# A nanobody against malonate decarboxylase holo-[acyl-carrier-protein] synthase

An aspartate on a helix was the landmark of this site, offering a negative charge right beside a hydrophobic leucine. It belonged to the target, malonate decarboxylase holo-[acyl-carrier-protein] synthase from Pseudomonadota. All structures and binding effects here were computed and would need confirming by experiment.

Target sequence: MAPLRRHQLARLSTSGWAAVLGRPWDEQARECLAHWASHQLPLVVTRQPADSAASERLALGLPAPARWDKRRLALQVPHAAVLGLDEFPRLADVHDLLPPPAQGAISELLGRLDEGHATARVFGSYGWQAISGLDHVHAASDLDLSVTVEGVAHADAVARALASFESPRLRLDGELLFNDGSAVAWREWSEWRAGRSRAVLVKRLDGVCLQRDATWCERAEMTELGA

Starting nanobody: QLQLVESGGGLVQAGGSMRLSCAASGTDVLFWMGWHRQAPGKQRELVAKILGQYTKYDDSVKGRFTISRDNTKNTVYLQMNSLKVEDTAVYYCAATANVYSREEYWGQGTQVTVSS

Numbering ran sequentially along each chain, without an antibody scheme. In the starting model, binder K49 and K56 formed salt bridges with that aspartate, target D96, while binder W32, L51 and Y54 gathered around target L97. CDR1 reached target H39 and A130, and CDR3 lay over target P89, A130 and I131. Each mutant was made from, and compared with, the best design so far, the incumbent.

## 1. Q53G and Y54T

Swapping in Q53G and Y54T left the nanobody a far weaker predicted binder. In CDR2, Q53 had rested on target D135 and hydrogen-bonded to it and to the V137 backbone, while Y54 had covered target L97, Q129 and V137. The mutant could not be placed reliably, so neither edit could be singled out.

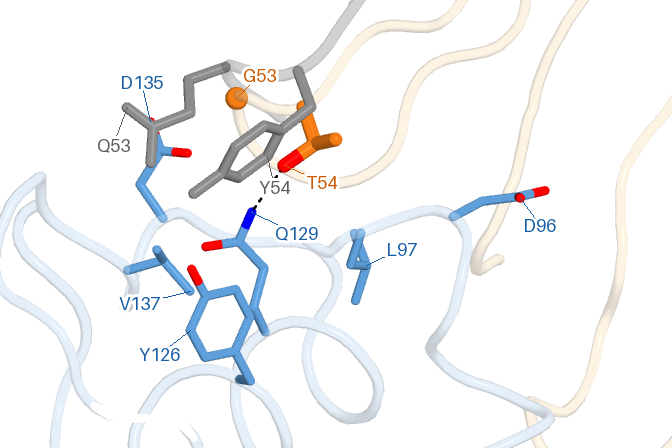
Q53G and Y54T near target L97, Q129, D135 and V137, with old side chains gray, new ones orange and target residues blue. The close-ups each come from a single predicted structure, whose polar contacts are dashed; the text follows the consensus of the predictions, so the two can differ.

## 2. K49H and Q53N

Bearing K49H and Q53N, the nanobody was predicted to bind much less strongly, and no convincing complex emerged. Histidine, shorter than lysine and mostly neutral, probably could not sustain the salt bridge to target D96. Asparagine also shortened CDR2's reach toward target V137, so either edit may have contributed.

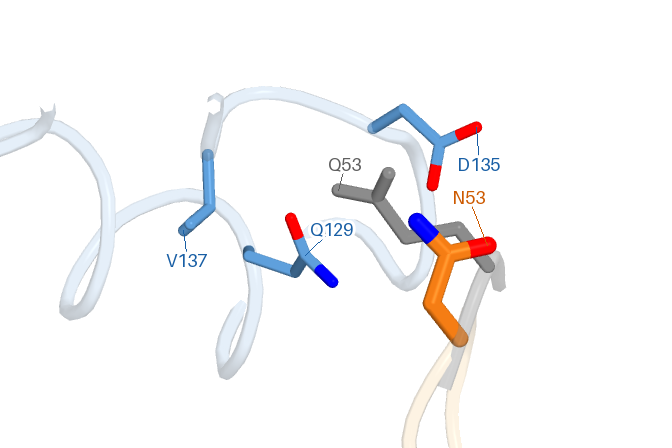
Q53N beside target Q129, D135 and V137.

## 3. Q53G, Y100F and E104T

When Q53G, Y100F and E104T were introduced, predicted binding improved. In CDR3, F100 gave up tyrosine's hydrogen bond to the target E87 backbone but kept P89 and gained I131, nonpolar partners suited to a plain ring. G53 retained the backbone hydrogen bond to target D135, which needs no side chain, while shedding glutamine's other contacts.

Binder position 104 made no steady contact before or after, and binder K56 lost its hydrogen bond to the target D96 backbone. The credit could not be apportioned, and all three edits went forward in the new incumbent.

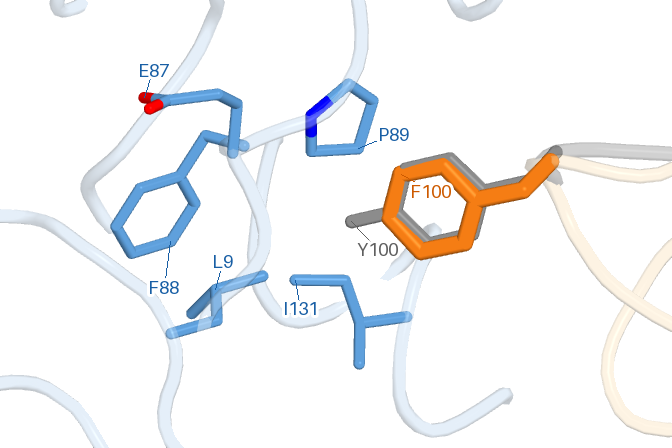
Y100F among target L9, E87, F88, P89 and I131.

## 4. F31V

The modelled interaction between the target and the F31V mutant suffered badly. The CDR1 phenylalanine had lain against target A130, and without it the binding geometry became uncertain. Alanine barely protrudes from its helix, so valine was probably too short to reach it.

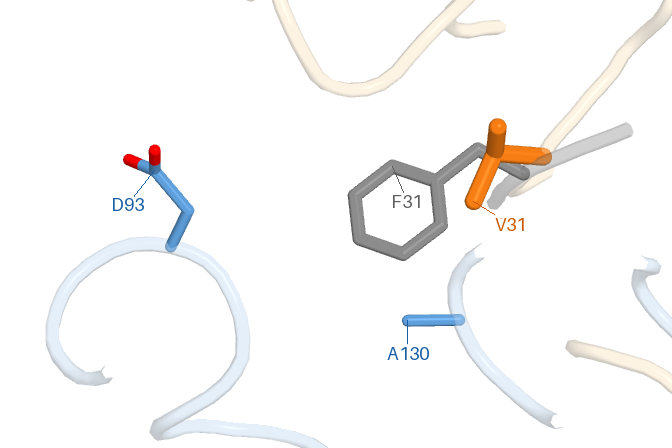
F31V overlaid on the incumbent's pose, near target D93 and A130.

## 5. Y54G

Swapping in Y54G gave a far weaker binder in the prediction. The incumbent's tyrosine had leaned on target L97, and the mutant found no dependable placement. Glycine removed the side chain and made a run of three glycines in CDR2, which may have left the loop too flexible.

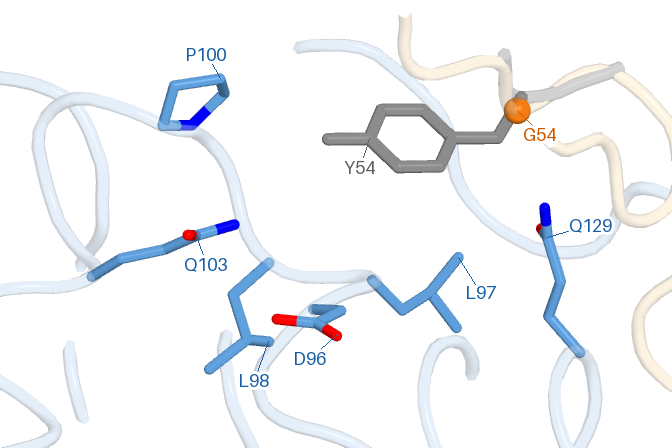
Y54G overlaid on the incumbent's pose, near target L97, P100 and Q129.

## 6. D28S and L51G

With D28S and L51G, the nanobody was expected to bind much less strongly. D28 in CDR1 had hydrogen-bonded to target H39, and L51 in CDR2 had met target L97. Losing that hydrophobic pairing was a plausible cause, although two edits and no trustworthy structure left the matter open.

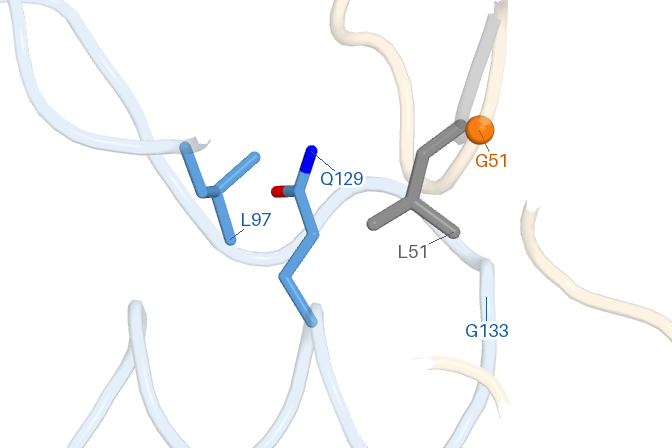
L51G overlaid on the incumbent's pose, facing target L97, Q129 and G133.

## 7. L51F, Y54E and V99Q

When L51F, Y54E and V99Q entered the incumbent, computed binding declined steeply, and the complex was poorly defined. Binder L51 and Y54 had shared target L97, while V99 had sat against target P89, A130 and I131. Each edit carried a possible cost: extra bulk, an acid near target D96, or a polar amide on a nonpolar patch.

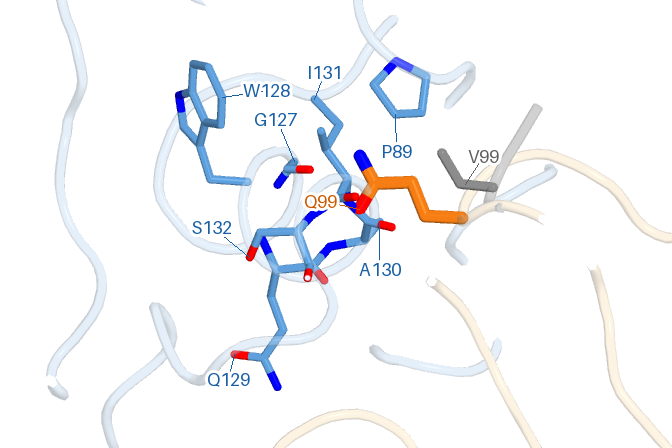
V99Q overlaid on the incumbent's pose, by target P89, A130 and I131.

## 8. L30I and V99I

The predicted interaction with the L30I and V99I mutant suffered greatly, conservative as both edits were. L30 in CDR1 had only grazed target H39, L41 and the stretch from A130 to G133, whereas V99 was seated on target P89, A130 and I131. A strict shape requirement was conceivable, but there was no reliable model to show it.

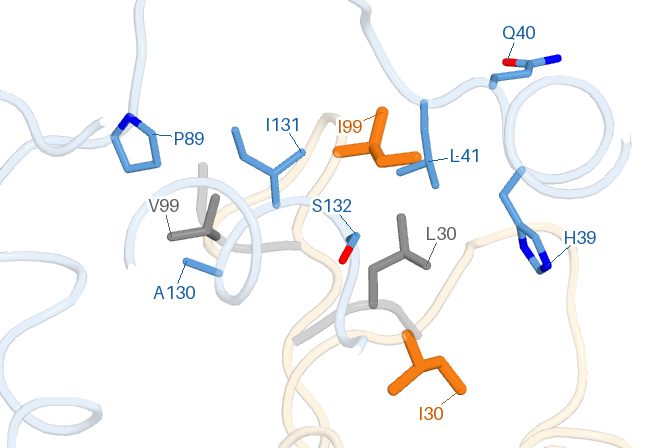
L30I and V99I overlaid on the incumbent's pose, near target H39, L41, P89 and I131.

## 9. F31W and Y54R

Swapping in F31W and Y54R left a weaker predicted binder. W31 still lay on target A130, and R54 kept contact with target L97 while adding a hydrogen bond to its backbone. Both replacements looked chemically reasonable, and the contacts did not explain the decline.

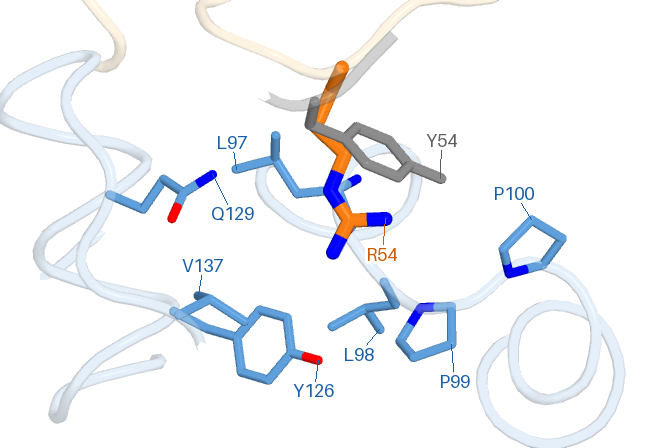
Y54R near target L97, P100, Y126 and Q129.

## 10. D28S and G53E

Bearing D28S and G53E, the nanobody bound much less strongly in the calculation. S28 still hydrogen-bonded to target H39, but E53 pressed against target D135, where glycine had made a backbone hydrogen bond. Repulsion between the two carboxylates seemed the likeliest cause, though the serine may have added to the loss.

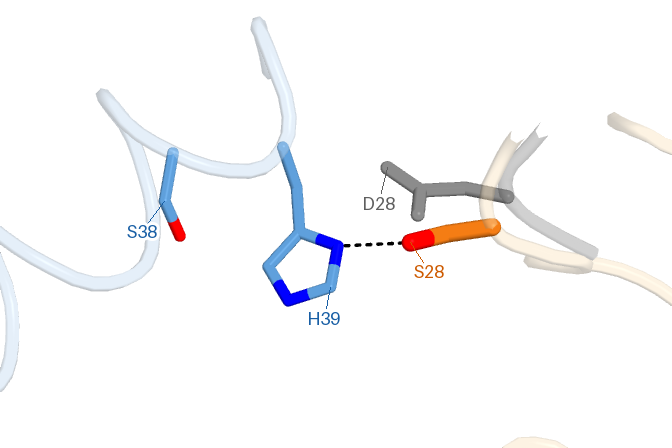
D28S beside target S38 and H39.

## 11. K49D, Y54I and F100W

When K49D, Y54I and F100W were introduced, predicted binding fell sharply, leaving no credible arrangement. K49D replaced a salt-bridge partner of target D96 with a like charge, an obvious suspect. However, the other edits changed the side chains that had met target L97, P89 and I131, so the blame could not be assigned.

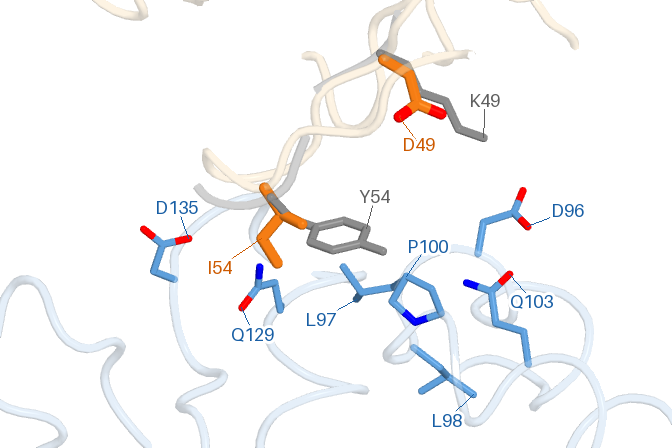
K49D and Y54I overlaid on the incumbent's pose, near target D96, L97 and Q129.

## 12. L30S and W32K

The computed interaction with the L30S and W32K mutant suffered severely, and its orientation was unresolved. In CDR1, W32 had lain against target D96, while L30 skimmed the surface around target L41 and I131. Lysine might have complemented the aspartate, but its charge apparently could not offset losing both the broad ring and the leucine.

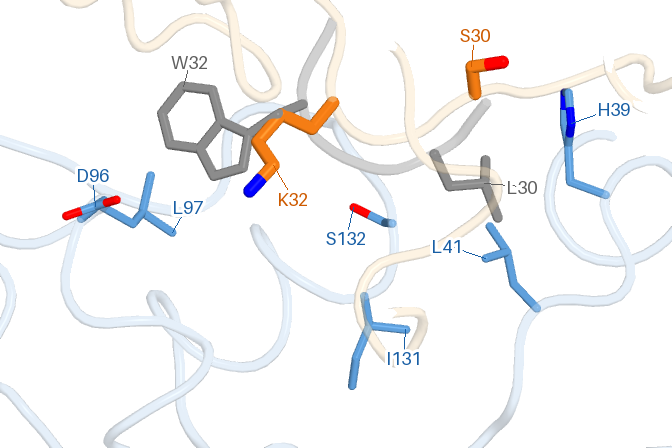
L30S and W32K overlaid on the incumbent's pose, near target L41, D96, L97 and I131.

## 13. G52N

Swapping in G52N made the nanobody a far weaker predicted binder, with no well-defined complex. This CDR2 glycine had only brushed target G133 and D135, so lost packing explained little. More likely there was no room for a side chain, or the turn needed backbone angles that favor glycine.

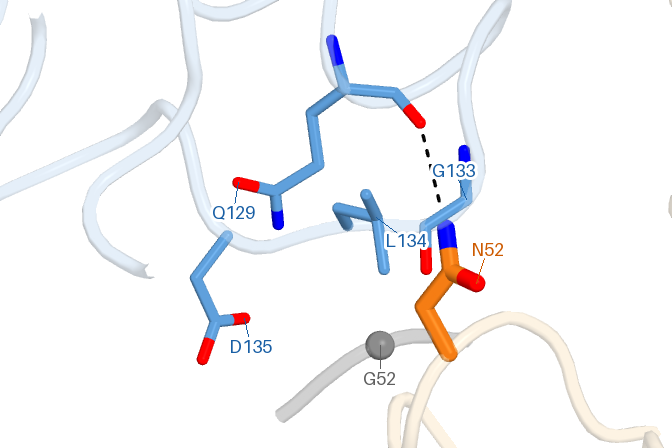
G52N beside target Q129, G133, L134 and D135.

## 14. L30Y, W32N and G52K

Carrying L30Y, W32N and G52K, the nanobody was predicted to bind far less strongly and could not be positioned with confidence. The edits enlarged a lightly touching leucine, removed the ring on target D96, and put a long side chain beside target G133. Given mutant 13, losing the glycine might alone have sufficed.

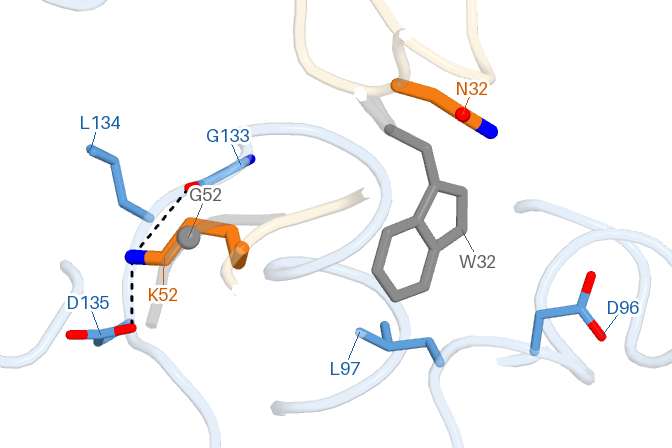
G52K and W32N near target D96, L97, G133 and D135.

## 15. D28S and Y54S

When D28S and Y54S were introduced, modelled binding improved, and this mutant became the incumbent. S28 kept only a glancing contact with target H39, while S54 traded tyrosine's packing on target L97 for a hydrogen bond to target Q129.

A small hydroxyl side chain seemed to suit that amide, offering a bond that glycine could not. Threonine had a hydroxyl too, yet fared badly in mutant 1, perhaps because of its branching or the different background.

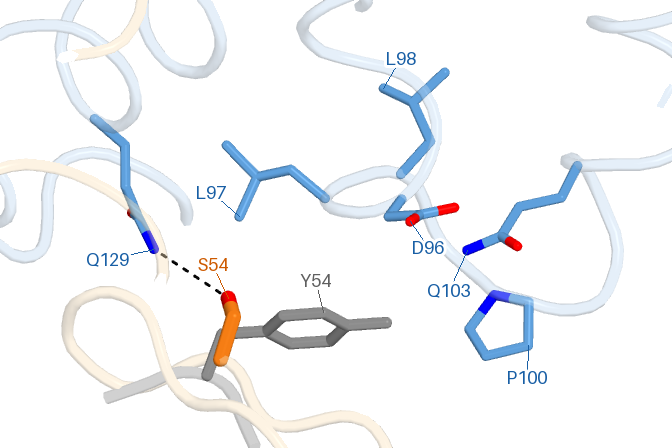
Y54S near target L97, Q103 and Q129.

## 16. S28D

The predicted interaction with the S28D mutant benefited, and the edit was kept. The restored aspartate both hydrogen-bonded to and rested against target H39, a carboxylate probably being the better partner for histidine. This reversion also isolated Y54S as the source of the previous gain.

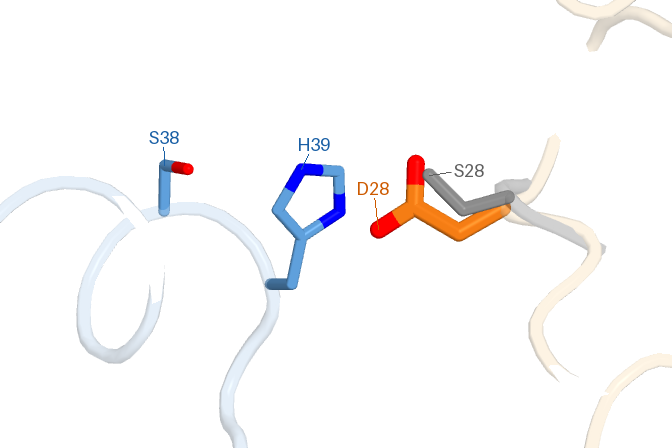
S28D beside target S38 and H39.

## The final design and what the target favored

Mutant 16 was the best overall, carrying Q53G, Y54S, Y100F and E104T. Its predicted binding was far better than the start's, and its interface was modelled with confidence.

Final nanobody: QLQLVESGGGLVQAGGSMRLSCAASGTDVLFWMGWHRQAPGKQRELVAKILGGSTKYDDSVKGRFTISRDNTKNTVYLQMNSLKVEDTAVYYCAATANVFSRETYWGQGTQVTVSS

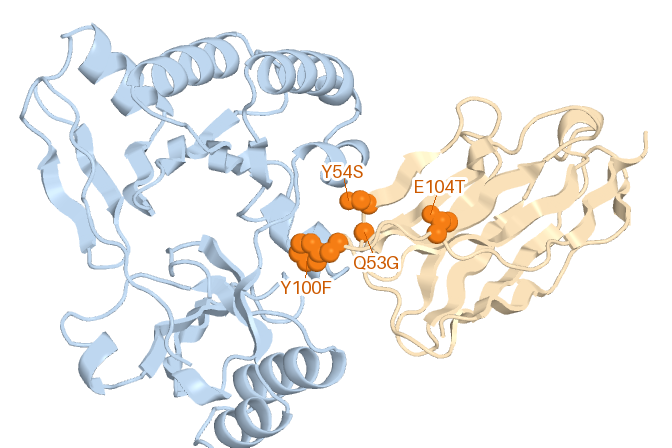
The whole final complex, with the target pale blue, the binder pale orange and side chains differing from the start as orange spheres.

The predictions favored lysines at binder positions 49 and 56 to pair with target D96, with binder W32 and L51 covering the adjacent target L97. The nonpolar patch of target P89, A130 and I131 was best served by binder F31, V99 and F100, two aromatic rings and a compact aliphatic side chain. Of these positions, only 31 was tested alone.

Among polar contacts, the predictions preferred aspartate at binder 28 for target H39 and serine at binder 54 for target Q129. The target's loop was held largely through backbone hydrogen bonds, from binder L30 and G52 to target G133 and from binder G53 to target D135.

The changes to avoid in the binder were shrinking F31 to valine, giving G52 a side chain and stripping position 54 to glycine. Combined edits also argued, less directly, against reshaping L30 and V99 or placing acids opposite target D96 and D135.